The target is an SCP2 sterol-binding domain-containing protein from Marivivens.

Target sequence: MTFEDNVAIIRKGTERASLSDTLKFDCGDDGCIVLGPEGVATADAPADCTIRISTDNLSKLLHGKLNPMTGVMMGKLKVSGNPAVAMKLGQLISQSL

Starting antibody Fv, each chain numbered sequentially: VH: QVQLVESGPALVKPTQTLTLTCSFSGFSLDSDDVSLSWIRQPPGKALEWLALIIYIDGKSYSSSLKTRLTISKDTSKSQVVLTMTNMDPVDTATYYCARLVSRGGGRIPFLDLWGRGTLVTVSS VL: QPVLTQPPSASGTPGQRVTISCSGSSSDIEYLYISWYQQVPGTAPKLLIYGNNKRPSGVPDRFSGSKSATSASLAISGLQSEDEADYYCAAVDEFGSPSVVFGGGTKLTVL

The two are predicted to dock like this:
Amino acid sequence: MTFEDNVAIIRKGTERASLSDTLKFDCGDDGCIVLGPEGVATADAPADCTIRISTDNLSKLLHGKLNPMTGVMMGKLKVSGNPAVAMKLGQLISQSL
Amino acid sequence: QVQLVESGPALVKPTQTLTLTCSFSGFSLDSDDVSLSWIRQPPGKALEWLALIIYIDGKSYSSSLKTRLTISKDTSKSQVVLTMTNMDPVDTATYYCARLVSRGGGRIPFLDLWGRGTLVTVSS
Amino acid sequence: QPVLTQPPSASGTPGQRVTISCSGSSSDIEYLYISWYQQVPGTAPKLLIYGNNKRPSGVPDRFSGSKSATSASLAISGLQSEDEADYYCAAVDEFGSPSVVFGGGTKLTVL
């Protein structure tokens, strides 16, 4: 799965729901995905919560192949900012499936 | 058929180390949608989470008790073990083993199964 | 780590509807899934509600849950004497330092 594939899944998952806060996926050299009240962008911008994660691991997370809790405990995701905002990820996974 | 049973000493002296075992049956600790947790409850007081362990030996601990706690598992015996050092009378509580599951497309986490608990009294 | 606050007690008479609240800040609870546990005195806690409003098999439909951005609520309609118990809300913080958080518990008395 590519970075652009993940962006498409996230856009589809957020069509009928919005965040009241901002959430960023920082995929390193592949780029950043920011979700917020105004939709999805692929710019590296400040966010209320940042999840540092590889493109491959983000794909697994979005397809329900990686449990968020175990991902944190294994070091596959690193969370900064307000982690309560990251809980919205579970809703995105449900909507993308 | 699905069961959690706590075992360990009923009485511990101050400064001693407590070792508790949770024996589980009717399921396996072999996927990322199941984990085991320890929770305690002092008499007449609220539930307090202590630690959890996932199938790949990932561990997490209560921040206030982290330096005193060790959780481990023995998958060949279907057991999870909690060790708590330097016991004090304030640690007198019922200790529960509980199963944390993640269910549905959103992987909704909750404690679906609790053991009956074991009372540990810390007294000189 | 989020903080969940419950009233220490609640009461009602048989047949009444009683609600028990579980409060957090909007940043602490808005995106959390809340579960509810019943603890009859002398017994282990038992799951009543998960995922804010989902009832597992075997739990009577007079128990219901709801959640807003800043609070969660357990409702018990048609109150019965066996509902006298302690009730705890809880959440799992998966993304911070992974942990389980409990409210302080509410002692429900059936008069």

All structures and binding outcomes here are computed predictions, not measurements.

The first mutant, heavy-chain Gly106→Ser with light-chain Pro98→Tyr, is strongly disfavored by the calculation against the starting design, our initial baseline. Gly106 only grazes the target, while Pro98 rests against target Met69, Val72 and Met73. Tyrosine may be too bulky there, but the mutant has no reliable pose to show this.

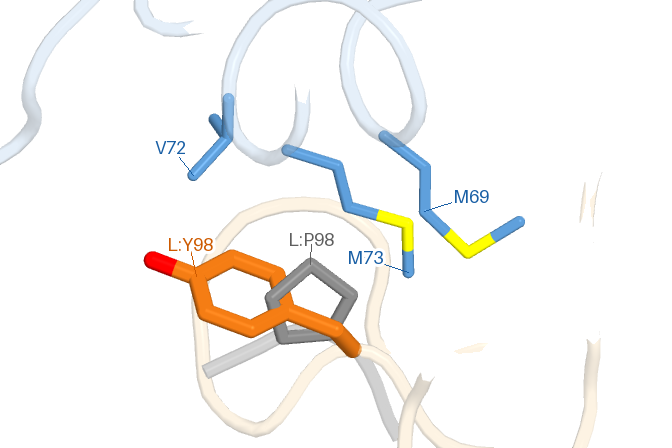
Light-chain Pro98→Tyr beside target Met69, Val72 and Met73, with the old side chain gray, the new one orange and target residues blue. Here and below, any dashes link polar atoms that lie close in one sampled model; a bond that most other predictions lack is treated as absent in the text.

With light-chain Tyr31→Ile and Pro98→Ile, predicted binding is greatly reduced. Tyr31 hydrogen-bonds to target Ser20 and Asp21, which an isoleucine side chain cannot do, and the rigid proline is again removed. Either loss could matter, but the new interface is too uncertain to read.

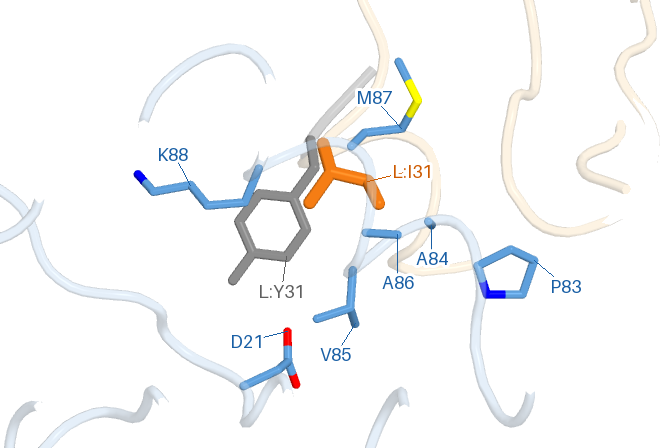
Light-chain Tyr31→Ile, overlaid on the baseline pose near target Asp21, Met87 and Lys88.

Light-chain Tyr31→Arg with Gly96→Ala comes out far behind in the prediction. Arginine would bring positive charge near target Lys88, and alanine adds a methyl group where glycine skims target Val72 and Pro83. Without a dependable pose, repulsion and crowding remain guesses.

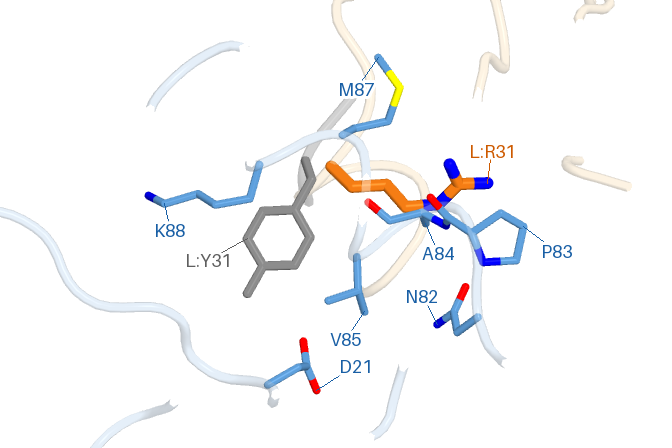
Light-chain Tyr31→Arg, overlaid on the baseline pose near target Asp21, Met87 and Lys88.

Heavy-chain Gly58→Asn with light-chain Glu94→Phe is expected to enhance affinity and becomes the baseline. Where glycine hardly reached, Asn58 hydrogen-bonds to the backbone of target Met73 and touches Met74. Phe94 keeps glutamate's contact with target Met69 and adds Pro68, nonpolar neighbors that plausibly suit a ring better than a charge. Heavy-chain Asp33 also gains a hydrogen bond to target Asn67, while light-chain Tyr31 loses its bond to target Ser20. Neither edit can be credited alone.

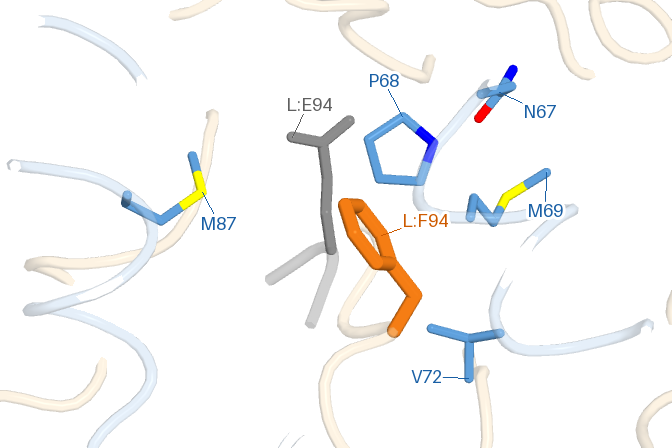
Light-chain Glu94→Phe among target Pro68, Met69, Val72 and Met87.

Heavy-chain Asp32→Tyr with Ser35→Glu is predicted to be very harmful. Asp32 hydrogen-bonds to target Asn67 and lies against Thr70, while Ser35 sits just within reach of target Met69. The mutant cannot be placed confidently; it may disrupt that polar contact or push a charge toward the methionine.

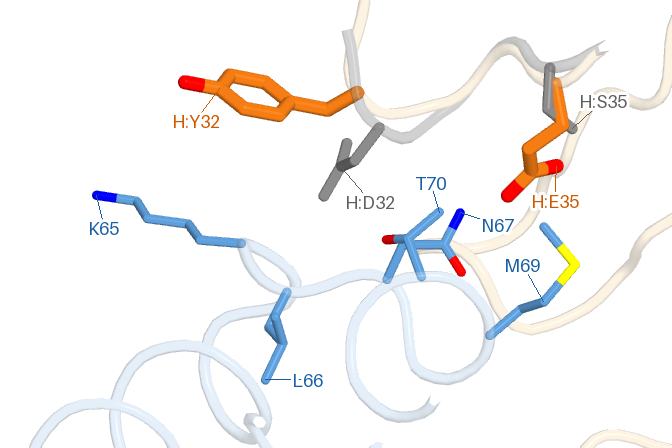
Heavy-chain Asp32→Tyr and Ser35→Glu, overlaid on the baseline pose near target Asn67, Met69 and Thr70.

For heavy-chain Ile54→Leu with light-chain Tyr33→His, predicted binding is reduced. Leucine, branching differently, keeps target Thr70 and Met73 but loses Met74. Histidine still meets target Met87 but lacks tyrosine's hydrogen bond to Gln91. Even conservative edits can give up contacts that seem to depend on shape and reach.

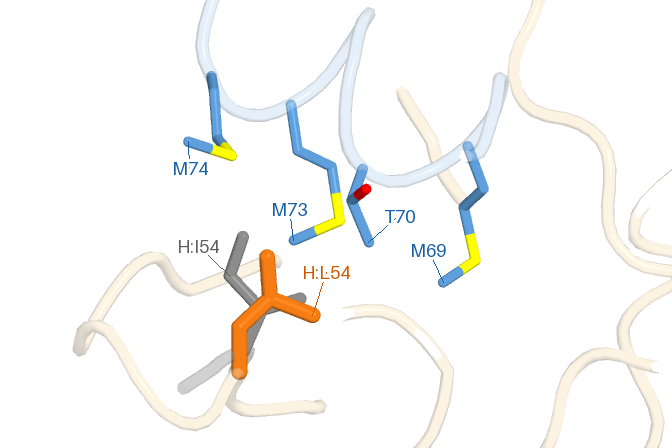
Heavy-chain Ile54→Leu beside target Thr70, Met73 and Met74.

Heavy-chain Asn58→Gly with light-chain Tyr31→Asp is disfavored by the calculation. Glycine forfeits the hydrogen bond to the target's Met73 backbone. Tyr31 lies against target Pro83 and Ala84 in this baseline, whereas aspartate finds no lasting partner, perhaps because that nonpolar patch offers a carboxylate little.

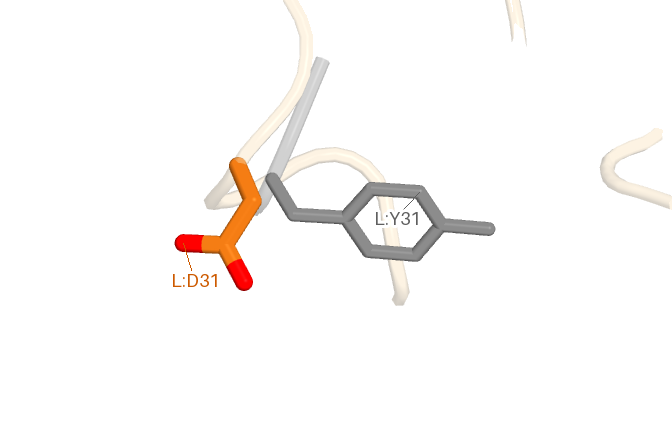
Light-chain Tyr31→Asp, with the old binder overlaid on the new pose and no target residue near enough to draw.

Heavy-chain Arg107→Trp with light-chain Phe95→Leu comes out ahead in the prediction, and both edits enter the baseline. Arg107, in CDR-H3, hydrogen-bonds to the backbone of target Gly64 and touches Asn67 and Pro68. Tryptophan instead settles among target Leu61, Pro68, Met87, Gly90 and Ile93, a hydrophobic, helical surface that should suit its broad ring. Leu95 keeps target Val79 and Met87 and trades Pro83 for Ala86. Light-chain Tyr33 also gains a hydrogen bond to target Ser94. Burying the tryptophan is an attractive explanation, though the edits are not separated.

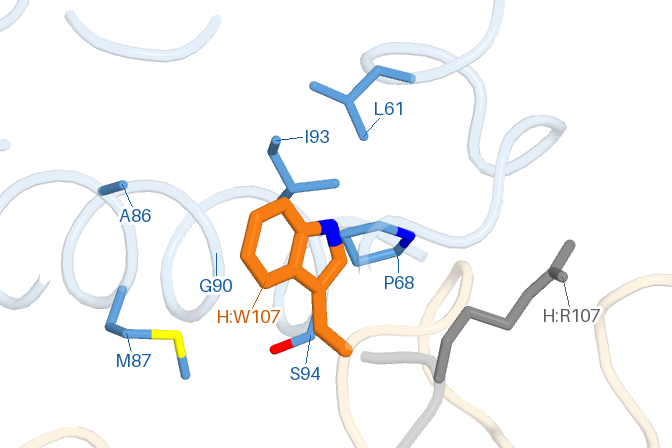
Heavy-chain Arg107→Trp among target Leu61, Pro68, Met87, Gly90 and Ile93.

Heavy-chain Ser60→Ala and Gly105→Ser leave predicted binding essentially unchanged, and the baseline stays. Both positions remain at the fringe, the first near target Met73 and the second near the target's Gly64 loop, so these small side chains probably have little at stake.

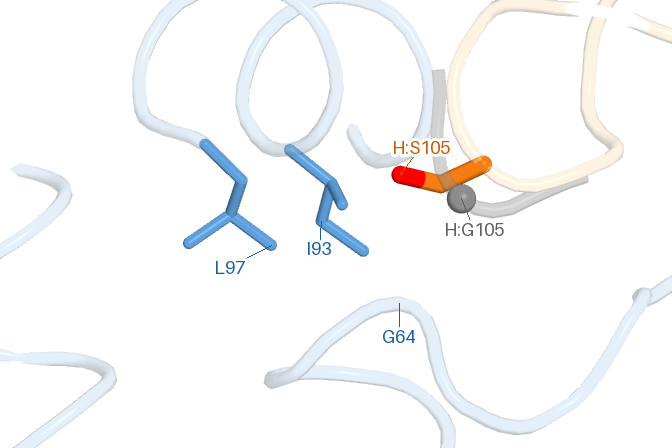
Heavy-chain Gly105→Ser near target Gly64, Ile93 and Leu97.

Heavy-chain Ile56→Tyr with Trp107→Tyr is expected to reduce affinity sharply. Position 56 touches target Met74 either way. Tyr107, however, leaves target Leu61, Met87, Gly90 and Ile93 and hydrogen-bonds to the backbone of Gly64 and Leu66. Heavy-chain Asp33 also loses its bond to target Asn67. The new bonds apparently cannot replace hydrophobic burial, although Tyr56 may share the blame.

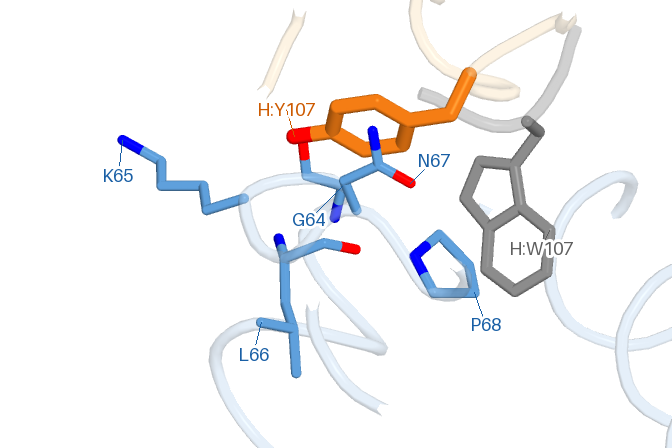
Heavy-chain Trp107→Tyr near target Gly64, Leu66 and Pro68, with the old binder overlaid on the new pose.

With heavy-chain Asn58→Gly and Arg103→Leu, predicted binding is improved, giving a new baseline. The contacts do not explain why. Position 103 has no stable target contact before or after, and hydrogen bonds to target Met73 and Asn67 are lost from heavy-chain positions 58 and 102, while light-chain Leu95 gains target Pro83. Asn58 is evidently dispensable in this setting.

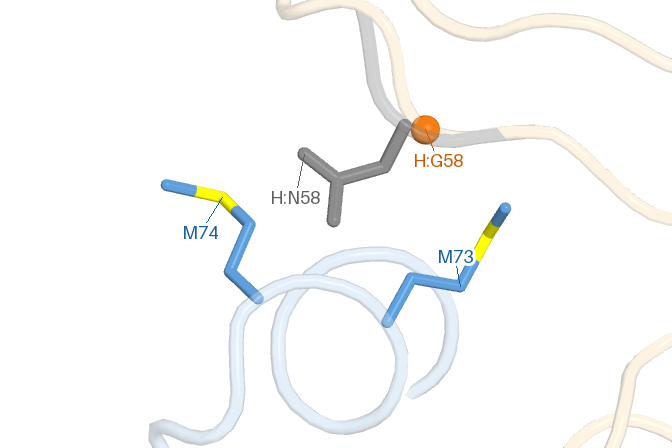
Heavy-chain Asn58→Gly beside target Met73 and Met74.

Heavy-chain Ser60→Asn with light-chain Pro98→Gly is predicted to be harmless but is not carried forward. Glycine gives up proline's contacts with target Met69 and Met73, while Asn60 now leans on Met73 and may compensate. Proline is therefore not essential here; the earlier mutants at this position may have suffered from bulk or from their partner edits.

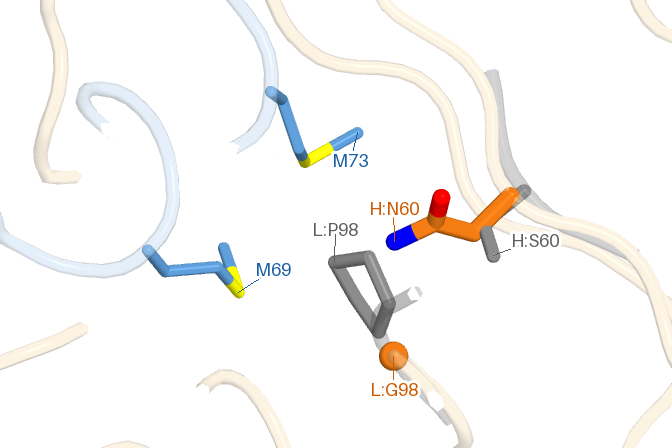
Light-chain Pro98→Gly and heavy-chain Ser60→Asn beside target Met69 and Met73.

Light-chain Tyr31→Pro with Phe94→Trp comes out behind in the prediction. Pro31 retains target Ala84, Met87 and Lys88, and its backbone hydrogen-bonds to Gln91. Trp94 adds target Val72 to phenylalanine's contacts. However, heavy-chain Trp107 loses target Met87 and light-chain Leu95 loses target Ala86, so the larger ring may gain at its neighbors' expense.

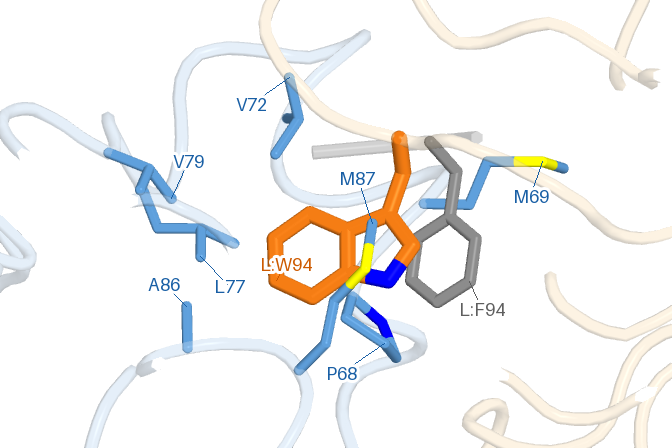
Light-chain Phe94→Trp among target Pro68, Met69, Val72 and Met87.

After heavy-chain Ser35→Asp and light-chain Tyr31→Trp, predicted binding is about the same, so the baseline holds. Tryptophan covers target Ala84, Met87 and Lys88 as tyrosine does, suggesting that either aromatic ring serves. Asp35, like serine, only brushes target Met69.

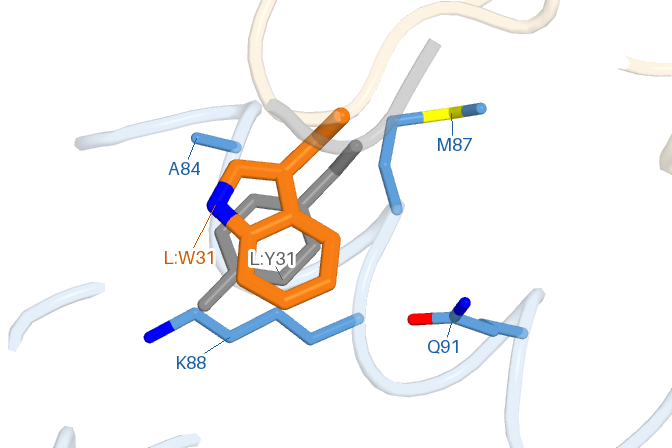
Light-chain Tyr31→Trp beside target Ala84, Met87, Lys88 and Gln91.

Heavy-chain Gly106→Tyr with light-chain Leu95→Ile is heavily disfavored by the calculation. Tyr106 spreads along the target loop from Gly64 to Asn67, which glycine scarcely touched, but heavy-chain Asp33 loses its hydrogen bond to target Asn67. Ile95 keeps target Val79 and Pro83 yet loses Ala86 and Met87. The cost may lie in isoleucine's branching, in replacing a flexible glycine, or in both.

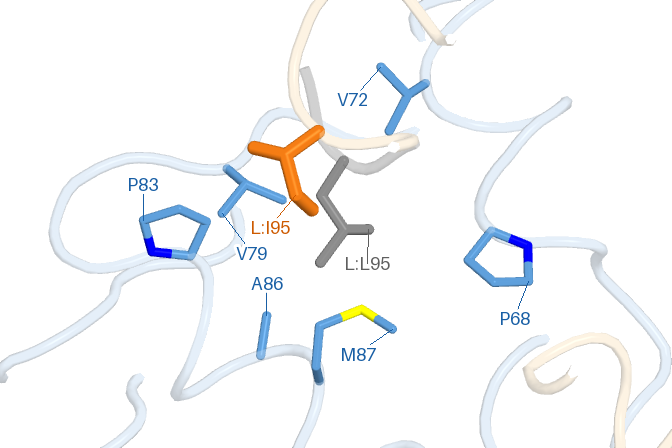
Light-chain Leu95→Ile among target Val79, Pro83, Ala86 and Met87.

Heavy-chain Asp32→Glu with light-chain Phe94→Asp is predicted to be harmful. Glu32 preserves the contacts with target Asn67 and Thr70 and adds Leu66. Asp94 loses target Pro68 and sets a charge against Met69 and Met87, making it the likelier cause.

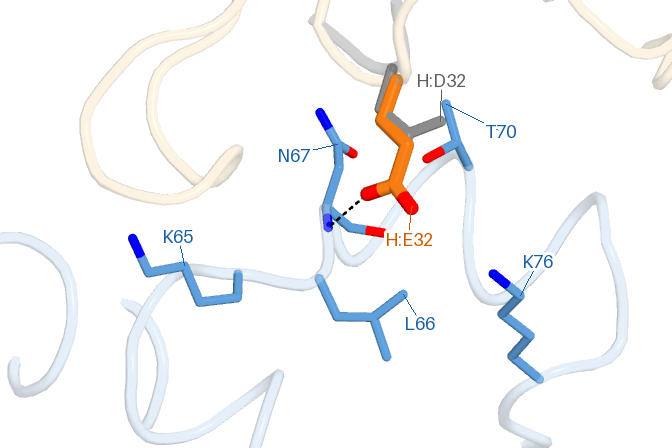
Heavy-chain Asp32→Glu beside target Leu66, Asn67 and Thr70.

The best design overall comes out far ahead of the start in the prediction, with a confidently modelled interface. It carries heavy-chain Arg103→Leu and Arg107→Trp and light-chain Glu94→Phe and Phe95→Leu, with heavy-chain position 58 back to glycine.

Final sequence: VH: QVQLVESGPALVKPTQTLTLTCSFSGFSLDSDDVSLSWIRQPPGKALEWLALIIYIDGKSYSSSLKTRLTISKDTSKSQVVLTMTNMDPVDTATYYCARLVSLGGGWIPFLDLWGRGTLVTVSS VL: QPVLTQPPSASGTPGQRVTISCSGSSSDIEYLYISWYQQVPGTAPKLLIYGNNKRPSGVPDRFSGSKSATSASLAISGLQSEDEADYYCAAVDFLGSPSVVFGGGTKLTVL

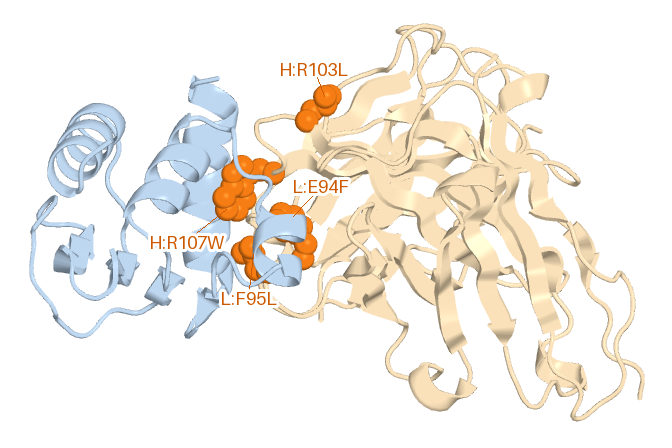
The final complex, with the target pale blue, the binder pale orange and side chains that differ from the start as orange spheres.

Since all edits come in pairs, preferences at single positions are inferences. The predictions favor well-fitted hydrophobic side chains on this target's methionine-rich helices: heavy-chain Trp107 toward target Leu61 and Ile93, light-chain Phe94 over target Pro68, Met69 and Met87, and light-chain Leu95 by target Val79 and Ala86. Heavy-chain Leu52, Ile54 and Ile56 extend this cover across target Met73 and Met74. Around that core, they favor heavy-chain Asp32 and Asp33 hydrogen-bonding to target Asn67, light-chain Tyr33 reaching target Gln91 and Ser94, and an aromatic ring at light-chain position 31.

The predictions argue against a charge at light-chain positions 31 or 94, and for keeping light-chain position 98 compact and heavy-chain position 106 as glycine. They also caution against treating similar residues as interchangeable in the core, and against adding contacts at the rim while established ones slip away.